User: The target is an M67 family metallopeptidase from a Candidatus Bathyarchaeota archaeon.

Target sequence: MIVKLSREQANQMIEEALKRHPIEACGGIFGRMEGEIARVERVVPLRNILESEIMFQIDPEEFLRVLLDLEGEGLTHLGFFHSHPGNARPSMLDLKYMRLWPESIWIIVSSVNYEFAAYQITGGNLREVYISIE

Starting minibinder: MTKEEAEKALLEFVREATKAVGDDEKLYEVFKKYNEILKGYDFYFRILVKLFAQNKQMADIVN

In silico complex, binder last:
């Protein structure tokens, strides 16, 4: 599995992370699967309704509107991104929610050092997936 | 069910589920109610259920 971002999309995630720091920013990632490549075509920041430094919850009405709009554009929900005021590794709370979303892509960005990492739960196990920014 | 009716029902689900946050029994009842209402439109419902679910049993209500 390879996750492909544009530089502009990576910058968008960093900008959102800095804007919300130290509160976790979050949002949806949408695009297309092309074999082993998840090509991100849209990054949609969404409100973290918990306004927390250690966990996030996406605003569900906002997410529904985005799902319906982007389905109309032919884009598929690939997964999520969120930010940490620390490292780009999933917390135990992250893992709890990630396990409810098998095969979804989770991009984590650090709001302090701008490290990116991508993860996926496959067969019940956490995997780090390759992330390509071009 | 029309696309417009399904979208309205999805929004109503989200609003009812949001009111039920913090009461797992009430939240699960909301899931069961809308699982019946949205039976033919389950892709979006399944996604939205995962936003609210507190465990895998809740998340797996859609089959």
């Amino acid at each position: 599995m390879i996750v492909k971002l544009s530089r502009e999309q990576a910058n968008q995630m960093i900008e959102e992370a800095l804007k919300r720091h130290p509160i976790e920013a979050c949002g949806g990632i949408f695009g297309r699967m092309e074999g082993e490549i998840a090509r991100v075509e849209r990054v949609v920041p969404l409100r973290n309704i918990l306004e927390s430094e250690i966990m996030f919850q996406i605003d569900p009405e906002e997410f529904l509107r985005v799902l319906l709009d982007l389905e109309g554009e032919g884009l598929t929900h690939l997964g999520f991104f969120h930010s940490h005021p620390g490292n780009a590794r999933p917390s135990m709370l992250d893992l709890k929610y990630m396990r409810l979303w098998p095969e979804s892509i989770w991009i984590i960005v650090s709001s302090v050092n701008y490290e990116f990492a991508a993860y996926q739960i496959t067969g019940g196990n956490l995997r780090e997936v390759y992330i390509s920014i071009e | 069910m029309t696309k417009e009716e399904a979208e309205k029902a999805l929004l109503e689900f989200v609003r009812e589920a949001t009111k039920a946050v913090g009461d797992d029994e009430k939240l699960y009842e909301v899931f069961k109610k809308y699982n019946e209402i949205l039976k033919g439109y389950d892709f979006y419902f399944r996604i939205l259920v995962k936003l609210f679910a507190q465990n895998k049993q809740m998340a797996d209500i859609v089959n």

Advisor: All structures and effects on binding here are a prediction model's plausible guesses, not measurements.

User: The first design makes binder mutations F43Y, Y44I and N55M. F43 has no steady contact, Y44 lies against target L67 and L68 and hydrogen-bonds to E71, and N55 grazes target L100. Does this favour binding or disfavour it?

Advisor: It favours predicted binding, and this becomes the current lead. Y43 meets target T76 and hydrogen-bonds to the H77 backbone, I44 keeps the packing without the hydrogen bond, and M55 reaches target Q57 and P60. The broader interface probably helps, though no single mutation can be credited.

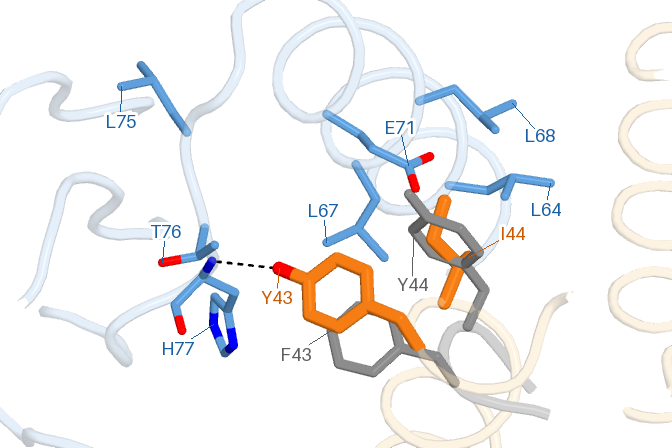
Y44I and F43Y near target L67, E71, T76 and H77, with old side chains gray, new ones orange and target residues blue. The close-ups each come from a single predicted structure, whose polar contacts are dashed; some don't hold up in repeat predictions, and the text doesn't count them.

User: Next come E7M, Y43F and L48P. E7 touches target L68, Y43 meets T76 and H77, and L48 meets L64 and L67. Is this an upgrade or a downgrade?

Advisor: A large predicted downgrade. The binder cannot be placed reliably on the target. Proline at 48 may break the helix carrying most of the interface.

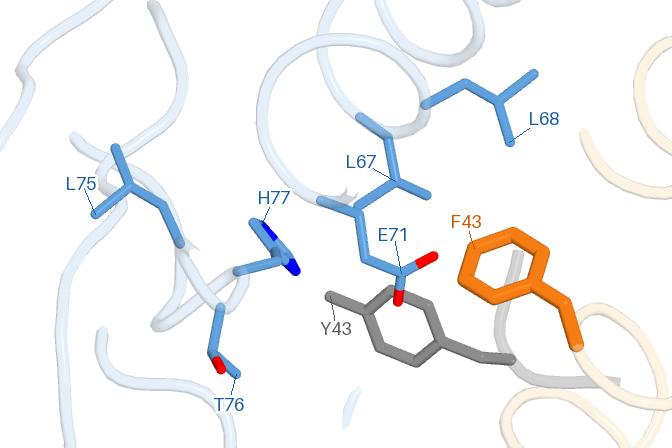
Y43F near target L75, T76 and H77.

User: Evaluate the effect of L10Y, K50P and L51H on affinity. L10 contacts target L64, K50 contacts W101, and L51 contacts P60 and F63.

Advisor: Predicted affinity decreases. Y10 adds target L68, P50 adds L100, and H51 hydrogen-bonds to the I58 backbone. However, binder I47 loses target W101 and binder L48 loses L64, perhaps because proline distorts the helix.

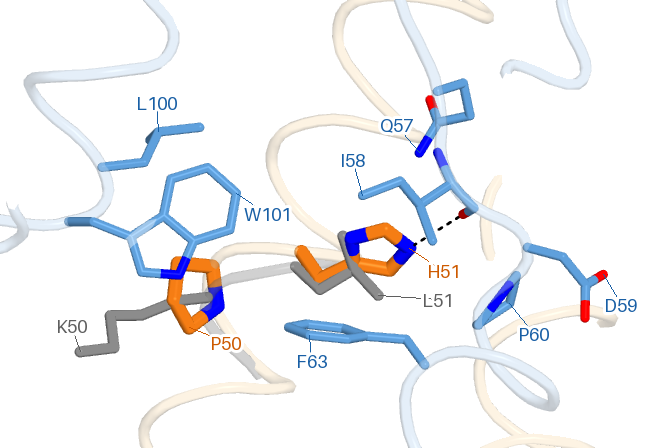
L51H and K50P near target I58, P60, F63 and W101.

User: Does the current lead gain or lose affinity with D24L, Y43F and M55L? D24 has no steady contact, Y43 bonds to target H77, and binder M55 rests on target Q57 and P60.

Advisor: It loses a great deal of computed affinity. F43, lacking the hydroxyl for that bond, touches target E71 instead, and L55 keeps only P60. Either loss could matter, as could replacing D24, although L24 stays clear of the target.

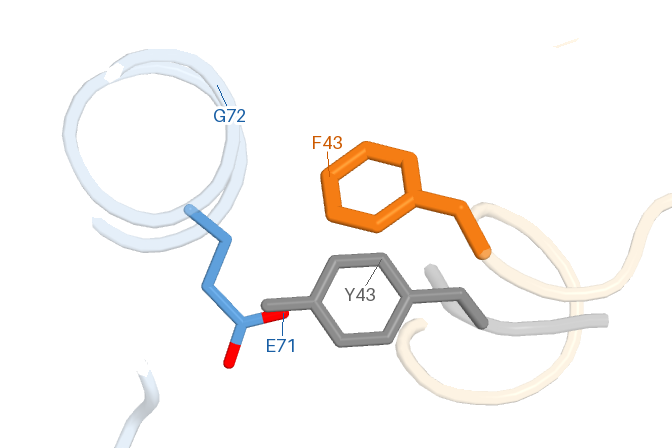
Y43F near target E71 and G72, with the old binder laid onto the new pose.

User: Binder Q54 lies against target Y97 and hydrogen-bonds to W101. Does Q54M alone favour binding or disfavour it?

Advisor: Neither, the prediction suggests, so Q54 stays. M54 nestles among target I58, P60, F63, F80 and W101, but the pose shifts and binder Y43 leaves target T76 and H77. Gain and loss may cancel.

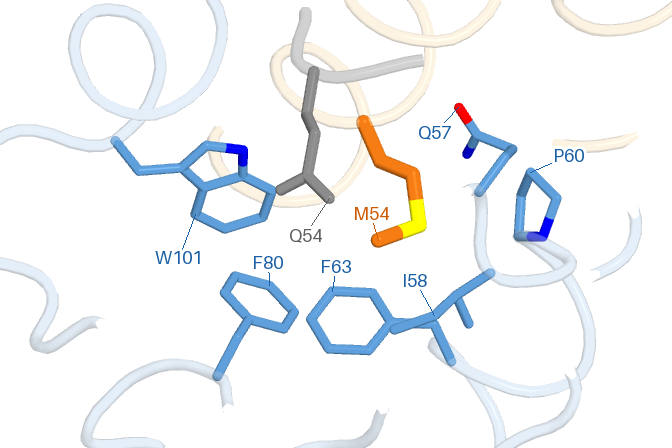
Q54M near target F63, F80 and W101, with the old binder laid onto the new pose.

User: Are V14N, F52W and Q57Y together an upgrade or a downgrade? V14 touches target P60, E61 and L64, F52 touches P60, and binder Q57 touches L100.

Advisor: A steep downgrade in the model. N14 hydrogen-bonds to the target's P60 backbone, W52 stays on P60, and Y57 bonds to K96. Binder R15 loses its salt bridge to target E61. Polar asparagine probably replaces valine's packing poorly.

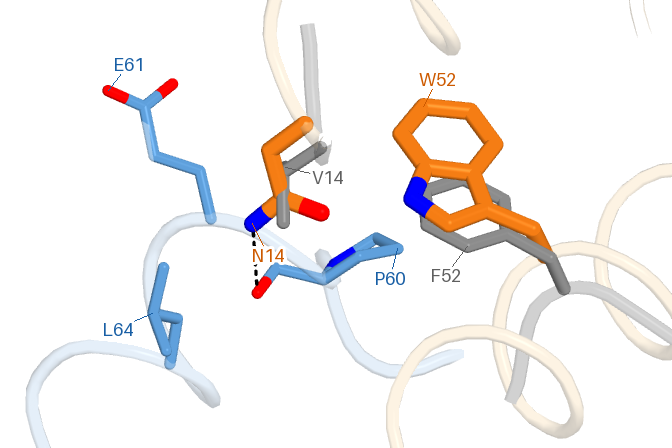
V14N and F52W near target P60, E61 and L64.

User: Binder M58 sits against target L50, M55 and Y97. Evaluate the effect of M58Q on affinity.

Advisor: Predicted affinity increases, and M58Q joins the current lead. Q58 keeps target Y97 and hydrogen-bonds to target Q57 and the F56 backbone. This mutation stands alone, so the gain is its own, probably because the amide satisfies polar groups that methionine cannot.

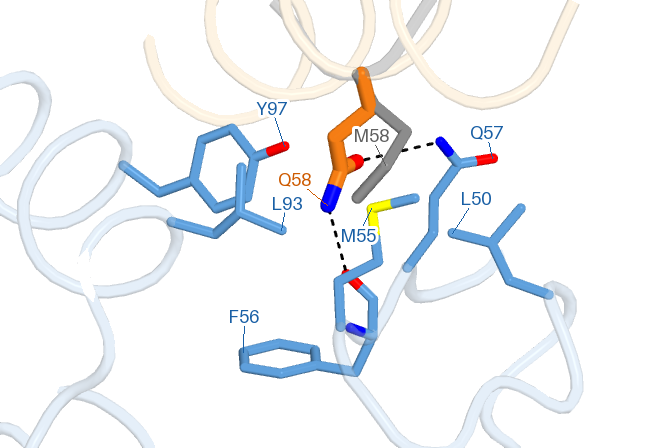
M58Q near target M55, F56, Q57 and Y97.

User: Is affinity gained or lost with K50F, L51W, Q54W and I61Y? On the target, K50 meets W101, L51 meets P60, F63 and W101, Q54 meets Y97 and W101, and I61 meets M55.

Advisor: Much is lost, by prediction. Both tryptophans reach target F80, F50 stays on W101, and Y61 adds target I54 and L93. Yet binder I44, I47 and L48 each lose a contact, suggesting that the bulky rings lever that stretch away.

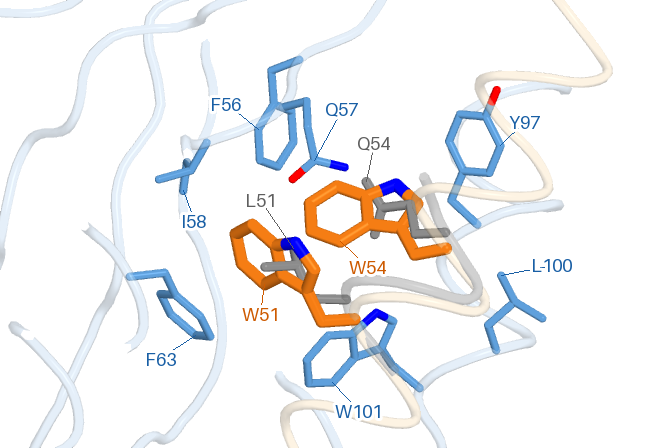
L51W and Q54W near target F56, F63, Y97 and W101.

User: Do L11V, L51Q, Q57H and I61V favour binding or disfavour it? L11 touches target E61 and L64, L51 touches P60, F63 and W101, binder Q57 touches K96 and L100, and I61 touches target M55.

Advisor: Neither, as modelled, so the current lead stands. Q51 keeps leucine's partners and hydrogen-bonds to the target's I58 backbone, V11 loses E61, and H57 and V61 retain the old contacts. Small gains and losses may balance.

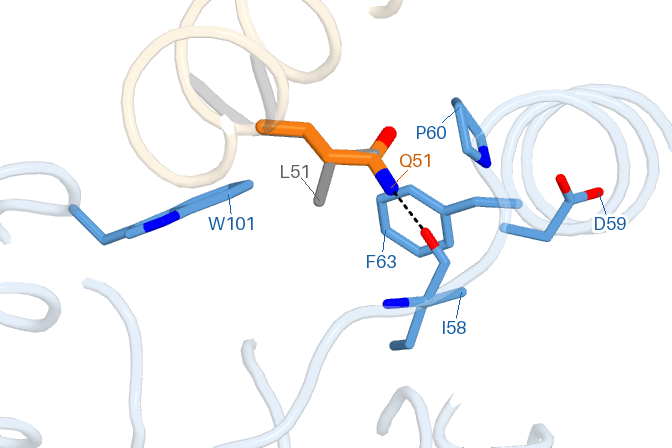
L51Q near target I58, P60, F63 and W101.

User: Is a design with V14A, Q57F and V62L an upgrade or a downgrade? V14 contacts target P60, E61 and L64, binder Q57 contacts K96 and L100, and V62 brushes target L50 and M55.

Advisor: A predicted downgrade. F57 lies against target K96 and Y97, and L62 against target M55, but A14 scarcely reaches E61 and L64. Alanine may be too small there.

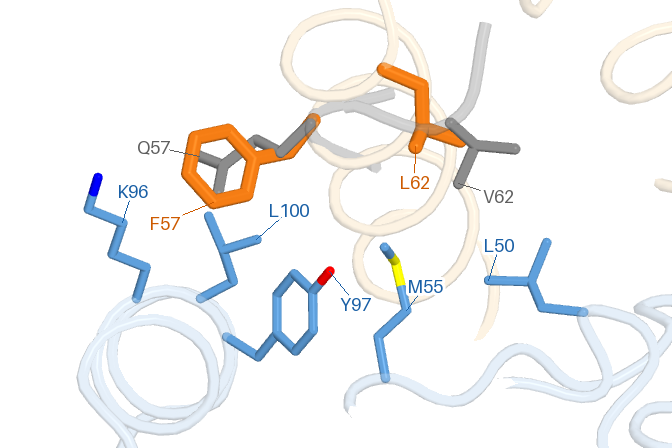
Q57F and V62L near target M55, K96 and Y97.

User: Evaluate Q54M again, now that the current lead carries Q58. Binder Q54 still touches target Y97 and bonds to W101.

Advisor: Computed affinity decreases sharply. M54 again enters the patch around target F63 and F80 as the pose shifts. Binder Y43 loses target T76 and H77, and I44 loses L67. The same mutation was neutral earlier, so shifting may cost more with Q58 present.

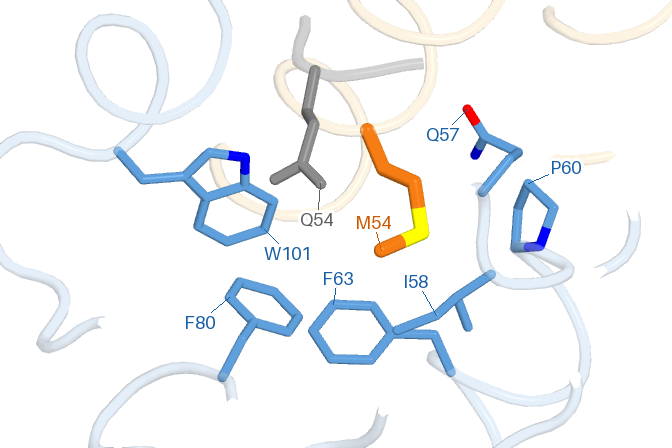
Q54M near target I58, F63 and F80, with the old binder laid onto the new pose.

User: D24, in the binder's second helix, has no steady target contact. Does D24A gain or lose affinity?

Advisor: It loses heavily in predicted affinity. A24 makes no steady contact either, yet the pose shifts and binder Y43 leaves target T76 and H77. Direct contacts don't explain this. Aspartate may stabilise the binder's fold, which could also bear on the earlier D24L design.

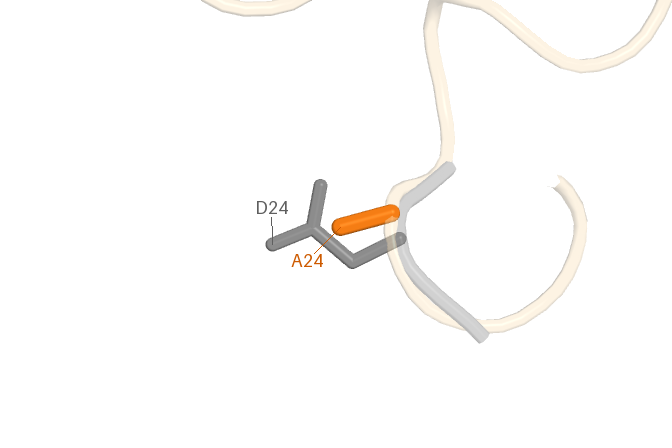
D24A, with no target residue close enough to be drawn.

User: Do I47S, K50H, M55H and Q57K favour binding or disfavour it? I47 touches target F63, L67, H77 and W101, and K50 touches W101. Binder M55 touches target Q57 and P60, and binder Q57 touches K96 and L100.

Advisor: They strongly disfavour modelled binding. H50 and H55 hydrogen-bond to the target backbone at L100 and I58 respectively, and K57 meets Y97 and L100, but S47 only skims its neighbours. The new bonds probably cannot repay emptying that hydrophobic site.

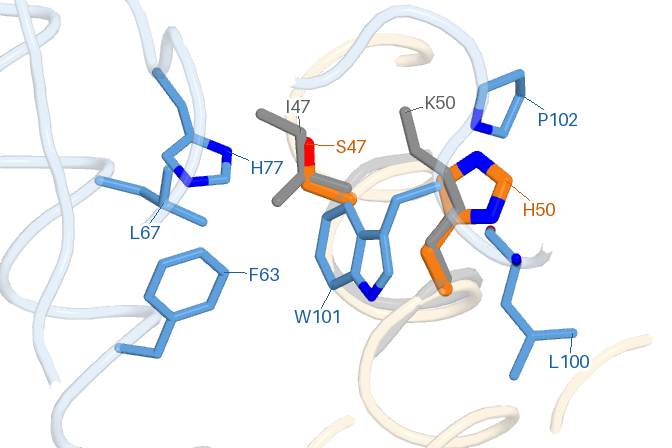
I47S and K50H near target F63, L67, L100 and W101.

User: Are R15E, I44M, L48K and Q58I an upgrade or a downgrade? R15 forms a salt bridge with target E61, I44 contacts L67 and L68, L48 contacts L67, and Q58 bonds to target F56 and Q57.

Advisor: A severe predicted downgrade, with no dependable pose. Plausibly, E15 repels target E61, K48 puts charge against a hydrophobic surface, and I58 forfeits the amide's hydrogen bonds.

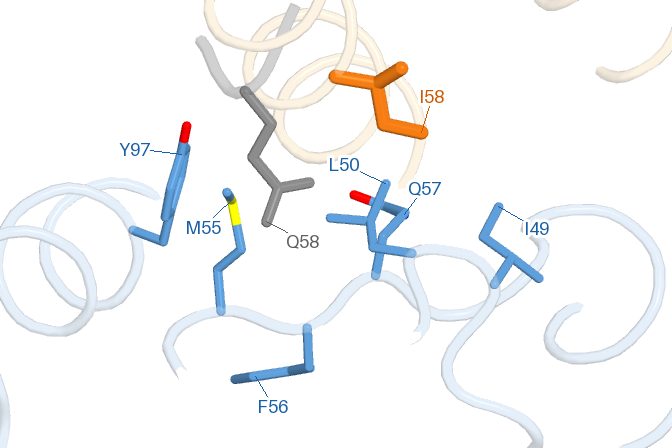
Q58I near target F56, Q57 and Y97.

User: Evaluate T18I, I44M, K50M and F52L. T18 grazes target P60, I44 lies on L67 and L68, K50 on W101, and F52 on P60.

Advisor: Expected affinity decreases greatly. I18 and L52 touch target P60, M44 adds E71, and M50 keeps W101. Binder Q54 and Q58 lose hydrogen bonds to target W101 and Q57, and binder R15 nears the like-charged target R65. These indirect changes may be responsible.

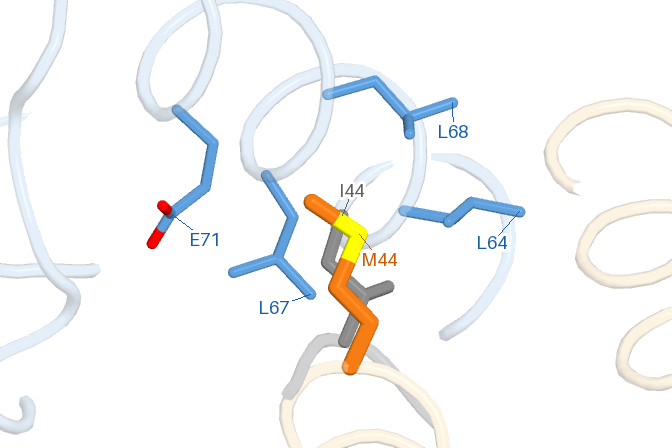
I44M near target L67, L68 and E71.

User: Is affinity gained or lost with D42E, L51H, Q54M and V62L? D42 has no steady contact, L51 meets target P60, F63 and W101, Q54 meets Y97 and W101, and V62 brushes target L50 and M55.

Advisor: Predicted affinity is gained, making this the current lead. H51 keeps leucine's partners and hydrogen-bonds to the target's I58 backbone. M54 now lies against target F56, Y97 and W106, while E42 and L62 add no contacts. Histidine may hold the pose so that methionine settles differently, but the mutations' contributions aren't separated.

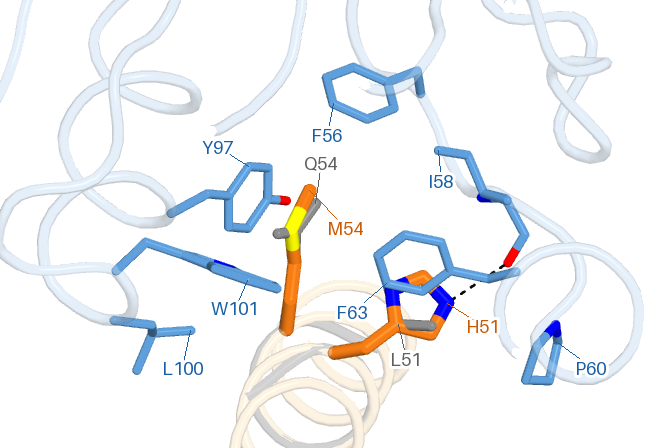
L51H and Q54M near target F56, I58, Y97 and W101.

User: Do T18W, I47W and M54I favour binding or disfavour it? T18 grazes target P60, I47 touches F63, L67, H77 and W101, and M54 touches F56, Y97 and W106.

Advisor: They strongly disfavour computed binding. W18 reaches target I49 and P60, W47 trades L67 and H77 for F80, and binder I54 trades F56 and W106 for L100. Tryptophan may be too bulky at 47, and isoleucine may lack methionine's reach.

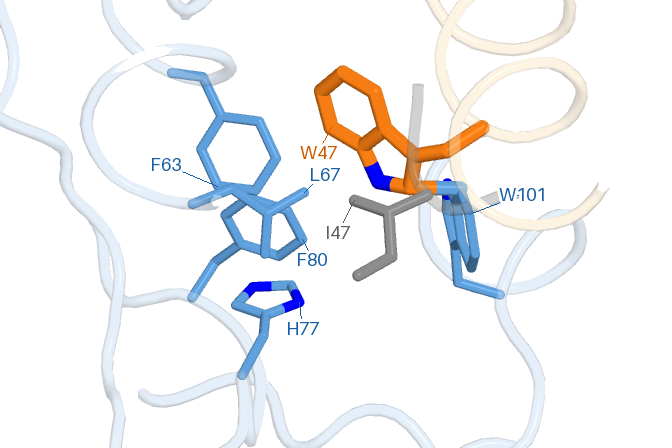
I47W near target F63, L67, F80 and W101.

User: Are N35H, I44Y, H51L and Q58M an upgrade or a downgrade? N35 has no steady contact, I44 touches target L67, L68 and E71, H51 bonds to I58, and Q58 bonds to target F56 and Q57.

Advisor: A modelled downgrade. H35 and Y44 make no steady contact, L51 moves to target L64, and M58 rests on target Q57 and P60. Losing the hydrogen bonds to the target backbone probably lets the helix slip.

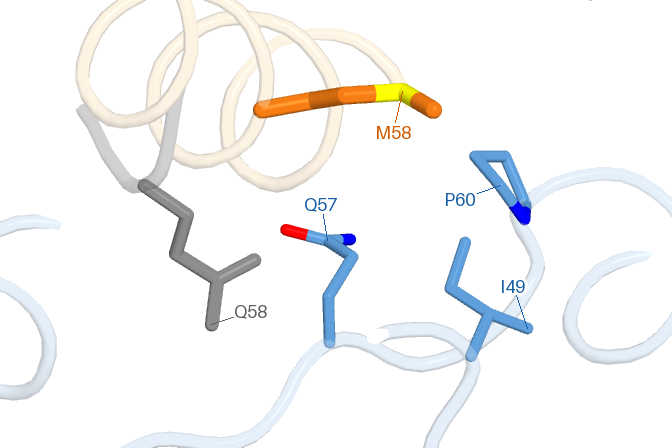
Q58M near target I49, Q57 and P60, with the old binder laid onto the new pose.

User: Which design is best overall?

Advisor: The one carrying D42E, F43Y, Y44I, L51H, Q54M, N55M, M58Q and V62L. It is predicted to bind far better than the starting binder, with a confidently modelled interface.

Its sequence: MTKEEAEKALLEFVREATKAVGDDEKLYEVFKKYNEILKGYEYIFRILVKHFAMMKQQADILN

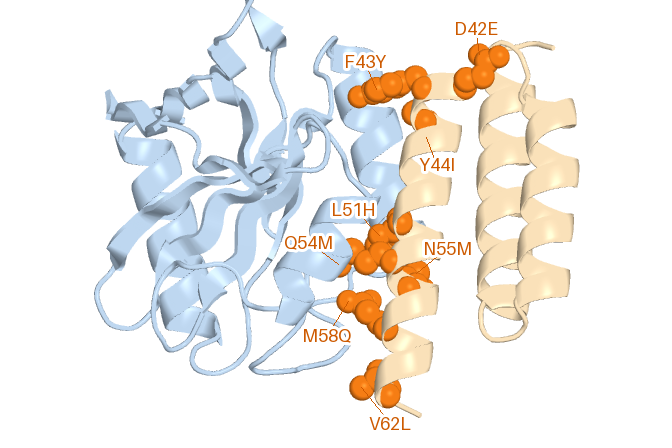
The whole final complex, with the target pale blue, the binder pale orange and side chains that differ from the start as orange spheres.

User: What does this target want from a binder?

Advisor: The predictions favour medium-sized hydrophobic side chains along the binder's third helix. I44, I47 and L48 cover target F63, L64, L67, L68 and W101, and binder M55 meets P60. M54 fits against target F56, Y97 and W106, though it is part of a gain only alongside H51 and its companion mutations.

They also favour hydrogen bonds to the target backbone, from binder Y43, H51 and Q58 to target H77, I58 and F56 respectively, with the cleanest evidence for Q58. In the first helix, they support keeping V14 for packing and R15 opposite target E61.

Designs fare worse in prediction with proline in the third helix, small or polar residues at 14 or 47, charge at 48, or several added bulky rings. They also suffer when binder D24 is replaced, even though it lies outside the interface.